# Substitutions in an antibody Fv against L-rhamnose mutarotase

The target was L-rhamnose mutarotase from an Acidobacteriota bacterium.

Target sequence: MRQAFILTIRPGMEERYRETHRAVWPELIVEASRAGIRNHSSFVNGRTVFVYVEADNIDEANEKLMQVPIKLRWNKFMEDILEPGSTPLEEVFHMD

Starting Fv, numbered sequentially along each chain: VH: QVQLLESGAVLARPGTSVKISCKASGFDFTKFLMHWVKQRPGQGLEWIGGNYLGNGMTMYDPKFQGRVTITADTSTSTVFMELSSLRSEDTAVYYCARSDYLGLDYWGQGTLVTVSS VL: DIQMTQSPSSLSASVGDRVTITCKASQDIVELLSWYQQKPEKAPKSLIYYADELRDGVPSRFSGSGSGTDYTLTISSLQPEDFATYYCLQSMSLPATFGGGTKVEIK

Structure prediction before any mutation:
């Protein structure tokens, strides 16, 4: 399954977002993979972030990951960088 | 029970290579970040690198990149660290360790590598 | 690289003393810090992760605290088996980095 959504960076935090994502915490990457997340990419233009994620079951993977302490610490860490909320995107084309 | 069993001590000459093994038992090592840590005689701990087979991630401290290669064999549940172009300052105990969250919760017994001419 | 400055490098103490060891990070590590105990010729043993979470089986006289750049390991009442070298480790950013160690010796 594939999922995409948009996040918004808080004004003035554009470089901070890039800095934190050039060095995502290694154990967060491991825990995301253990939860079933594959192919997580973030693309940035200005204050707009496009996120793309793959998993066999997106809802199940997200549910597992939200029970992992390092993910909760990451989410709190990002509160000063990202505006709350996300905008879901509809998949309109896919090619293997 | 979780165990990490490292290969035996090595006496090596300068300029050669050594490959140390770390056999994991009691857990699926492909689900954990595995680390290598160096300790010179009478000195502190130094992180070398690690790998996570779940997504194929391999990481090195830049100070060791180019001389250290970390690999694994899933059929034997074994992680390897190869150190090339050995020098006298490579004389150390080399530990493998497992990550649990952010802690290195289980450690191998250490492999002494002695580099002498 | 994130540097971890651990102090003191050594200390002498008596059984029953309260011991405090500090680690300072060169930047905010968001409590992604662990503490280890190492006895001579032995592998390190994990004591604390996430700055203040005690590993199962570690005695309650050990505690961790801190935030941002400043972290502390405390032994509330030193026991004979606590004479060892202690290390902190940050694993927020690669390369992961250890503090220089604190040797706790018998006075």
């Amino acid at each position: 399954m594939r999922q995409a959504f948009i996040l918004t960076i808080r004004p003035g935090m554009e470089e901070r977002y890039r800095e934190t994502h050039r060095a995502v915490w290694p154990e967060l990457i491991v825990e995301a993979s253990r939860a079933g997340i594959r192919n997580h990419s973030s693309f940035v233009n200005g204050r707009t972030v496009f996120v793309y994620v793959e998993a066999d079951n997106i809802d199940e993977a997200n549910e597992k990951l939200m029970q992992v302490p390092i993910k909760l610490r990451w989410n709190k860490f990002m509160e000063d960088i990202l505006e709350p909320g996300s905008t879901p995107l509809e998949e309109v084309f896919h090619m293997d | 029970q979780v165990q990490l069993l490292e290969s035996g001590a090595v006496l090596a000459r300068p300029g050669t290579s050594v490959k140390i093994s770390c056999k994991a038992s009691g857990f699926d090592f492909t689900k954990f970040l595995m680390h290598w840590v160096k300790q010179r005689p009478g000195q502190g701990l130094e992180w070398i690198g690690g790998n996570y087979l779940g997504n194929g991630m391999t990481m090195y401290d830049p100070k060791f990149q180019g001389r250290v290669t970390i690999t694994a064999d899933t059929s034997t549940s074994t992680v390897f660290m190869e150190l090339s172009s050995l020098r006298s300052e490579d004389t150390a105990v080399y530990y493998c360790a497992r990550s649990d969250y952010l802690g290195l919760d289980y450690w191998g017994q250490g492999t002494l590598v002695t580099v002498s001419s | 690289d994130i540097q971890m400055t651990q102090s003191p490098s050594s200390l002498s103490a008596s059984v029953g003393d309260r011991v405090t060891i500090t680690c300072k990070a060169s930047q905010d590590i968001v409590e992604l810090l662990s503490w280890y105990q190492q006895k001579p010729e032995k592998a390190p043993k994990s004591l604390i992760y996430y700055a203040d979470e005690l590993r199962d089986g570690v005695p309650s006289r050990f505690s961790g605290s801190g935030s941002g750049t400043d972290y502390t390991l405390t032994i509330s009442s030193l026991q004979p088996e606590d004479f060892a070298t202690y290390y902190c480790l940050q694993s927020m950013s690669l390369p992961a980095t250890f503090g220089g160690g604190t040797k706790v010796e018998i006075k």

The site was mostly helical: one stretch carried Pro26, Glu27, Ile29, Val30, Ser33 and Arg34, another carried Pro69, Ile70, Arg73 and Phe77, and a loop supplied Trp25. Below, Fv residues are marked VH or VL, and unmarked residues belong to the target. All structures and binding outcomes were computed, with no experiment behind them.

## VH L102S

With VH L102S, predicted binding improved over the starting Fv, and this became the working design. In CDR-H3, leucine had packed against Glu27 and Ile70; serine touched only Glu27. A small polar group may have suited that carboxylate better, even though VH Asp100 now lay near the like-charged Glu31.

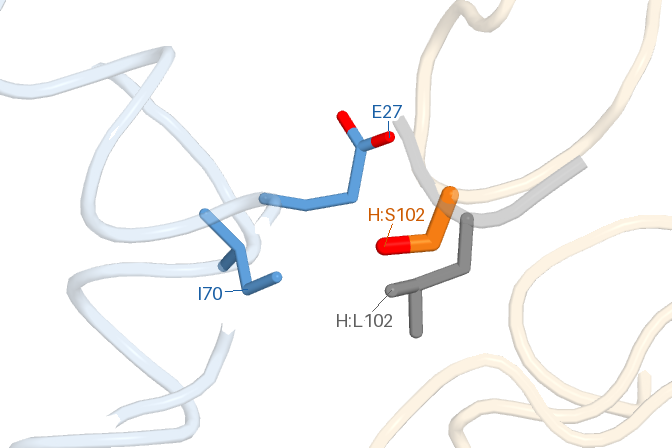
VH L102S beside target Glu27 and Ile70, with the old side chain gray, the new one orange and target residues blue. In every panel, a dashed line is a polar contact in that particular model; only those that persist from model to model count as bonds in the text.

## VL E31D and VL M92K

With VL E31D and M92K, binding was expected to stay about level, so neither was kept. Aspartate preserved the CDR-L1 salt bridge to Arg73, and lysine, with its long aliphatic stem, lay against Trp25 as methionine had. Hydrogen bonding to Glu27 passed from VH Ser99 to VH Ser102.

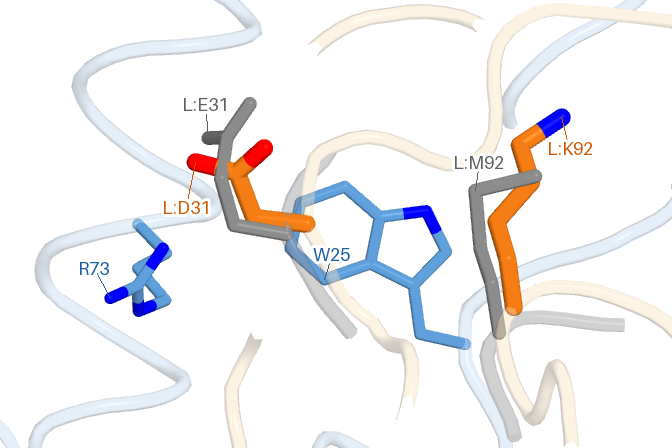
VL M92K and E31D with target Trp25 and Arg73.

## VH G54F

VH G54F severely impaired modelled binding and was discarded. The CDR-H2 glycine had only grazed Ser33, and the variant could not be placed reliably. The loop may have lacked room for a ring or needed glycine's backbone freedom.

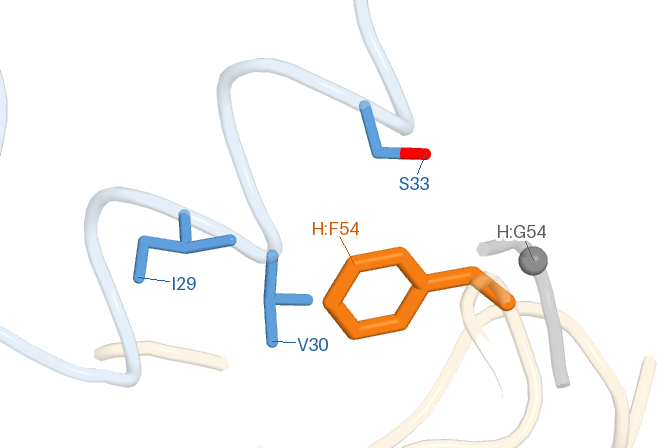
VH G54F near target Ile29, Val30 and Ser33.

## VH Y52I and VL L32V

The variant with VH Y52I and VL L32V was predicted to associate far less readily and was set aside. VH Tyr52 had packed on Val30 and Ser33 and hydrogen-bonded to the latter, while VL Leu32 had touched Trp25 and Ile70. Both replacements were shorter and beta-branched, and no dependable pose emerged to separate their effects.

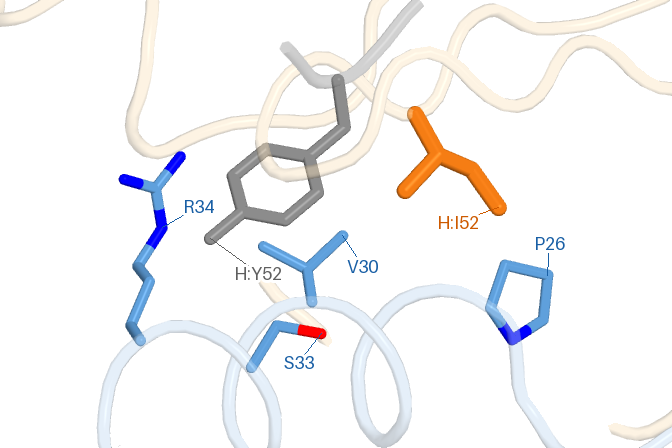
VH Y52I with target Pro26, Val30, Ser33 and Arg34.

## VH Y52L and VL Y50W

VH Y52L with VL Y50W was dropped, its predicted binding far worse. Leucine removed the ring and hydroxyl facing Val30 and Ser33, while tryptophan enlarged the CDR-L2 ring that had rested on Pro69 and Arg73. The pose was too uncertain to show new contacts.

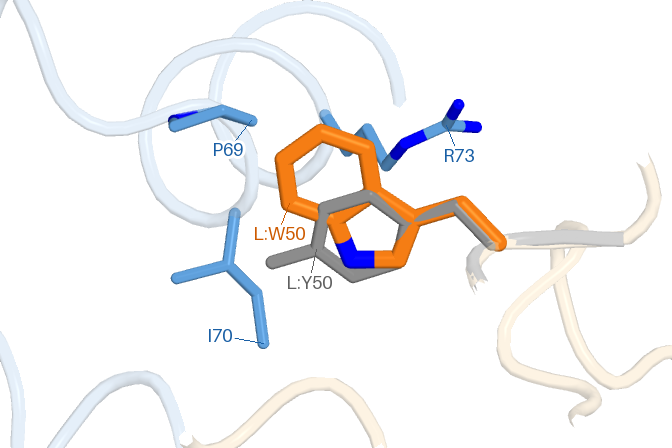
VL Y50W, laid onto the earlier design's pose, with target Pro69, Ile70 and Arg73.

## VH F32Y and VH S102H

VH F32Y and S102H gave a much weaker modelled grip and were not retained. Tyrosine scarcely reached Arg34, where the CDR-H1 phenylalanine had packed, and histidine held no stable target contact in place of serine's with Glu27. Either loss could have mattered.

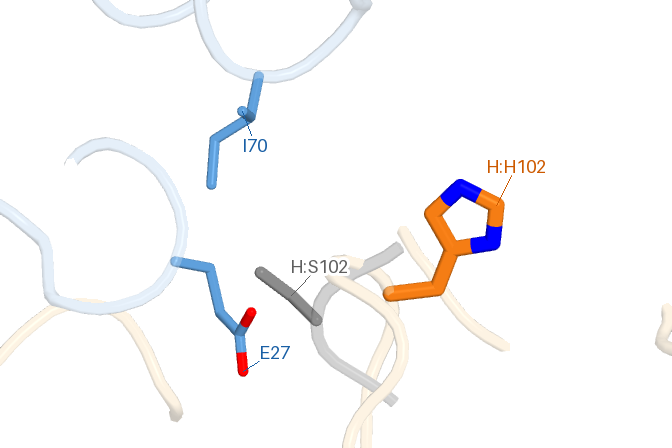
VH S102H near target Glu27 and Ile70.

## VH Y52W and VL V30G

Predicted binding deteriorated sharply with VH Y52W and VL V30G, and both were discarded. Tryptophan put a larger ring where tyrosine had met Val30 and Ser33, and glycine removed the side chain that had packed on Trp25 and Phe77. No reliable pose remained.

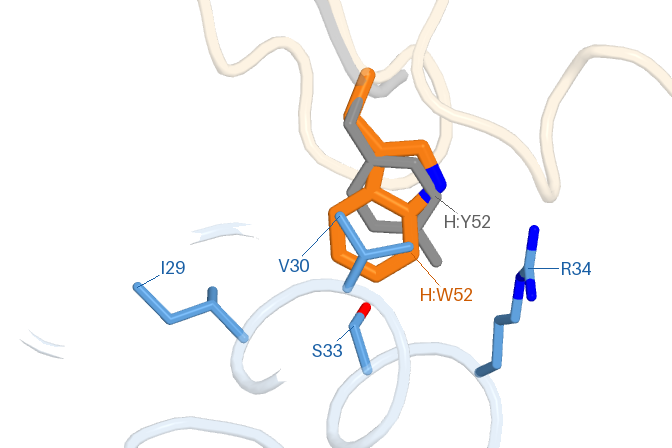
VH Y52W, laid onto the earlier design's pose, with target Ile29, Val30, Ser33 and Arg34.

## VH K31D and VH Y101M

With VH K31D and Y101M, binding was expected to increase, and both joined the working design. Aspartate kept lysine's backbone hydrogen bond to Arg34, while methionine gave up tyrosine's packing on Pro69 and only brushed Glu27. These contacts did not explain the gain, though reversing a positive charge near Arg34 may have helped.

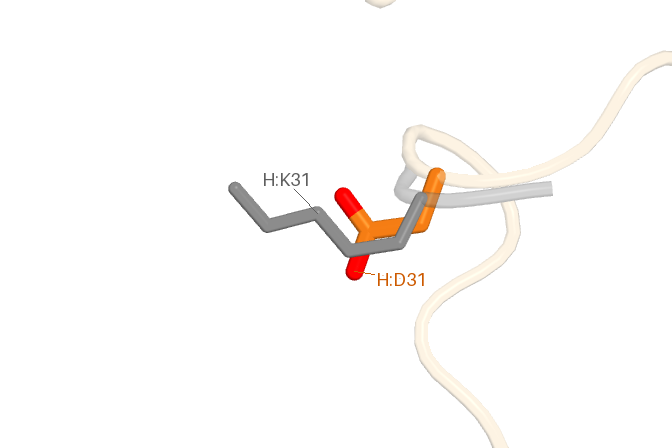
VH K31D, with no target residue close enough to be drawn.

## VH D31Q and VL Y50F

VH D31Q and VL Y50F had little effect on predicted binding and were not adopted. Glutamine retained the backbone bond to Arg34, suggesting that charge there was dispensable. Phenylalanine lost tyrosine's packing and hydrogen bond with Glu27 but kept Pro69 and Arg73 and added Ile70, while VH Ser102 packed against Glu27.

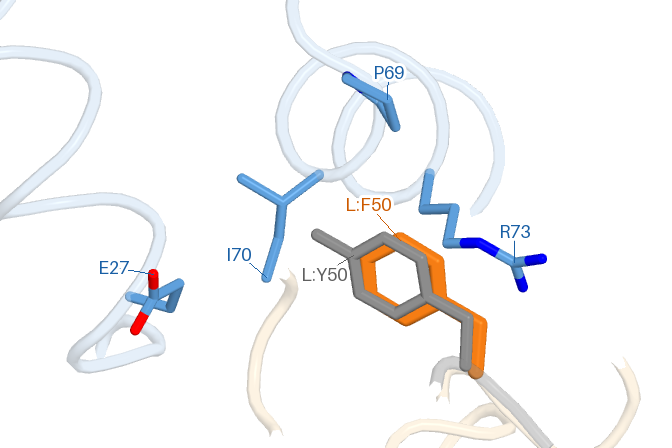
VL Y50F with target Glu27, Pro69, Ile70 and Arg73.

## VH D31W and VL Y50N

The variant with VH D31W and VL Y50N was modelled to associate far less readily and was dropped. Tryptophan kept the backbone bond to Arg34 and added packing there. Asparagine lost Glu27 and Pro69 and hardly reached Arg73, making the missing ring the likelier cause.

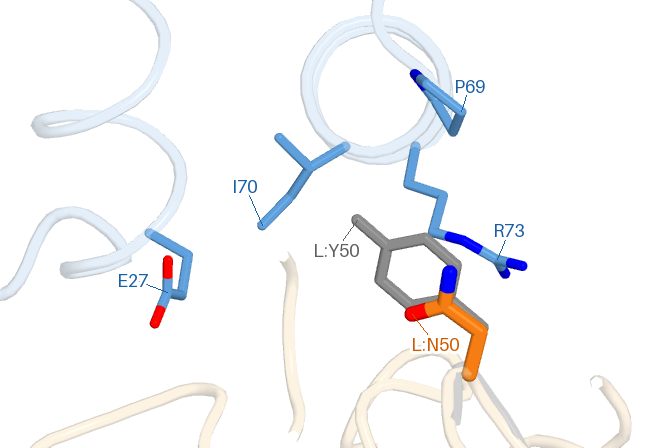
VL Y50N with target Glu27, Pro69, Ile70 and Arg73.

## VL Y50H

VL Y50H was also dropped, with far worse predicted binding. Histidine lost tyrosine's contacts with Glu27 and Pro69 and only skimmed Arg73. This lone substitution suggested that a smaller, more polar ring could not cover the patch.

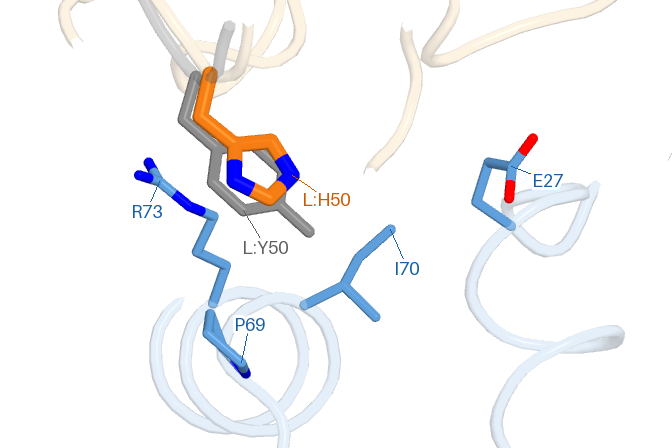
VL Y50H with target Glu27, Pro69, Ile70 and Arg73.

## VL M92Q and VL L94Y

VL M92Q and L94Y yielded an Fv predicted to grip less firmly, so neither was kept. Both CDR-L3 positions retained their partners, Trp25 and Pro26 respectively; tyrosine added a hydrogen bond to Glu27, and VH Met57 reached Pro26. The contacts left the decline unexplained.

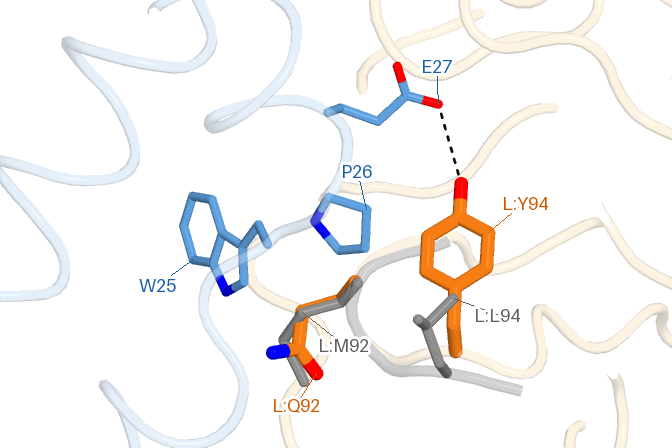
VL L94Y and M92Q with target Trp25, Pro26 and Glu27.

## VH F32W

Predicted binding held roughly steady with VH F32W, which was not carried forward. Tryptophan packed on Arg34, which phenylalanine only grazed in this working design, but the added contact brought no evident benefit.

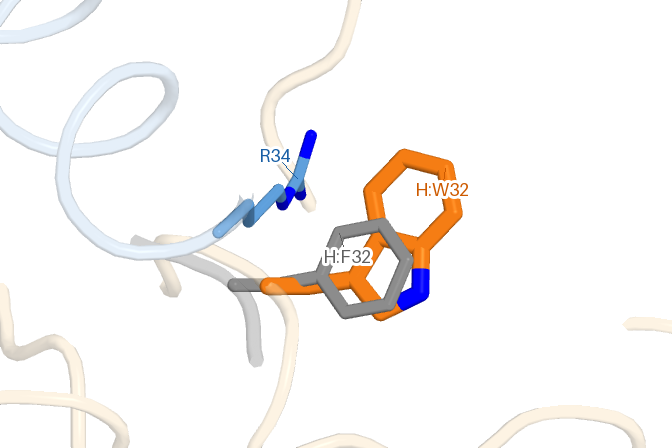
VH F32W beside target Arg34.

## VH Y52F and VL L32F

With VH Y52F and VL L32F, binding was expected to fall steeply, and the pair was discarded. VH Phe52 still packed on Val30 and Ser33 but lacked the hydroxyl that had bonded to Ser33. VL Phe32 kept leucine's partners, Trp25 and Ile70, while VL Tyr50 lost Pro69. The missing hydroxyl, crowding by the new VL ring, or both could have been responsible.

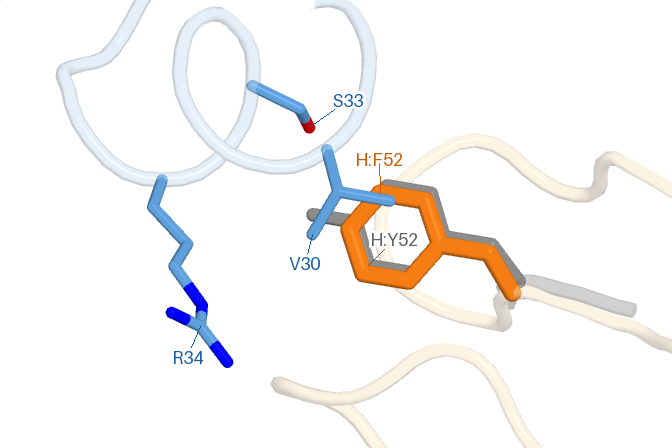
VH Y52F with target Val30, Ser33 and Arg34.

## VH L33M and VL E31Q

VH L33M and VL E31Q left modelled binding about the same and were not adopted. Methionine added Pro26 to leucine's contact with Val30, and glutamine, like glutamate here, barely reached Arg73. VH Tyr52 lost its hydrogen bond to Ser33, so that bond appeared not to be essential.

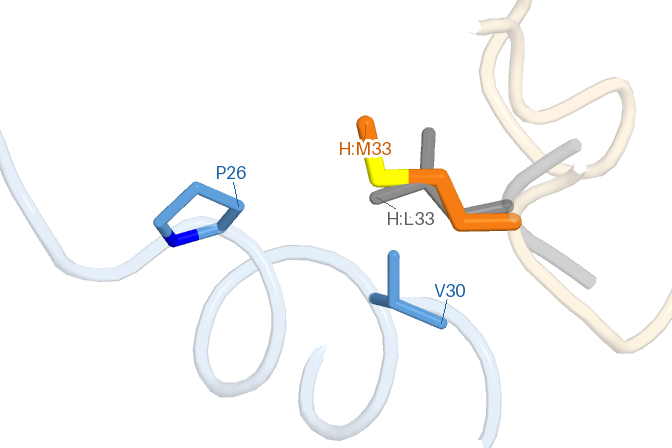
VH L33M with target Pro26 and Val30.

## VH L33M and VL Y50W

The variant with VH L33M and VL Y50W was predicted to associate less readily and was set aside. Methionine again reached Pro26, and the VH Tyr52 bond to Ser33 again disappeared. Tryptophan kept Pro69 and Arg73 but lost Glu27. Since L33M had been tolerated in the previous design, tryptophan was the likelier liability.

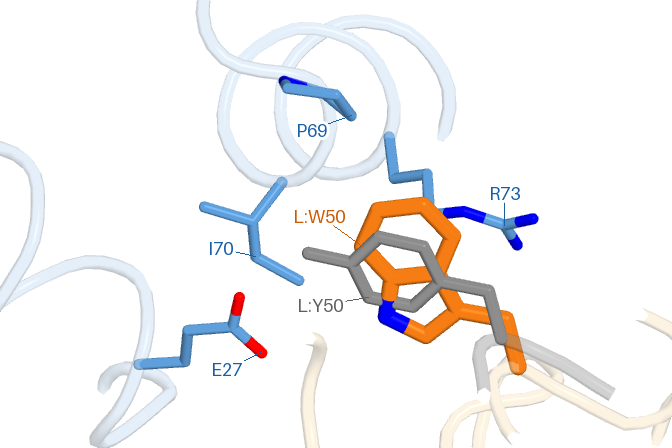
VL Y50W with target Glu27, Pro69, Ile70 and Arg73.

## VL S91F and VL L94V

VL S91F with L94V was kept, with better predicted binding. Phenylalanine packed on Pro26, which serine had only brushed, while valine largely gave up leucine's contact with it. Aromatic rings stack well on proline, a plausible reason for the gain, though neither substitution was tried alone.

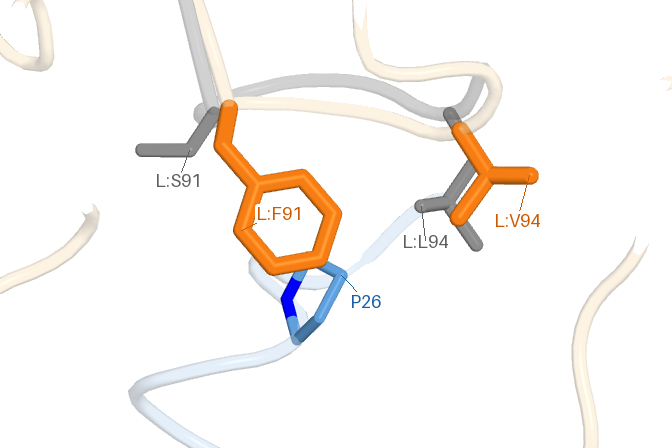
VL S91F and L94V beside target Pro26.

## The overall best design

The best design carried VH K31D, Y101M and L102S with VL S91F and L94V. Its interface was confidently modelled, and its predicted binding was far better than the starting Fv's.

Final sequence: VH: QVQLLESGAVLARPGTSVKISCKASGFDFTDFLMHWVKQRPGQGLEWIGGNYLGNGMTMYDPKFQGRVTITADTSTSTVFMELSSLRSEDTAVYYCARSDMSGLDYWGQGTLVTVSS VL: DIQMTQSPSSLSASVGDRVTITCKASQDIVELLSWYQQKPEKAPKSLIYYADELRDGVPSRFSGSGSGTDYTLTISSLQPEDFATYYCLQFMSVPATFGGGTKVEIK

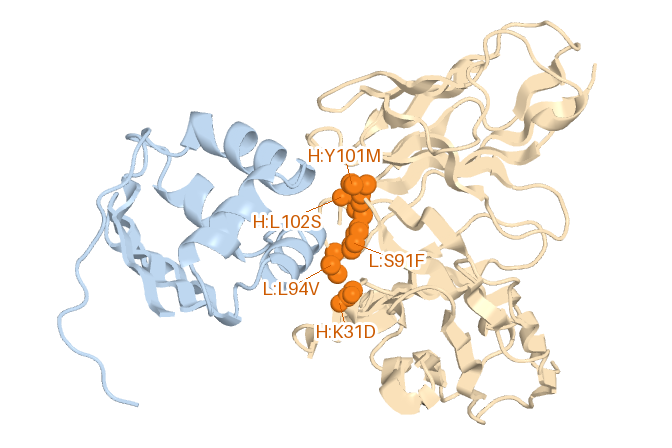
The final complex, with the target pale blue, the Fv pale orange and side chains that differ from the start as orange spheres.

## What the predictions favored

The predictions favored nonpolar packing around a polar contact at Glu27, which in the final model hydrogen-bonded to the small VH Ser102 and to VL Tyr50. VL Val30, Leu32 and Met92 covered Trp25, with the first two also reaching Phe77 and Ile70 respectively. VL Phe91 and VH Met59 met Pro26, VH Met57 met Ile29, and VH Met101 settled on Pro69.

Two aromatic positions appeared to anchor the interface. VL position 50, against Pro69 and Arg73, favored tyrosine or phenylalanine; designs with histidine, asparagine or tryptophan fared worse. VH position 52, against Val30 and Ser33, was best left as tyrosine: every replacement design did far worse, although each carried a second substitution.

The predictions also argued against bulk at VH Gly54 and, less certainly, at VH position 102, and gave no clear reward for extra packing on Arg34.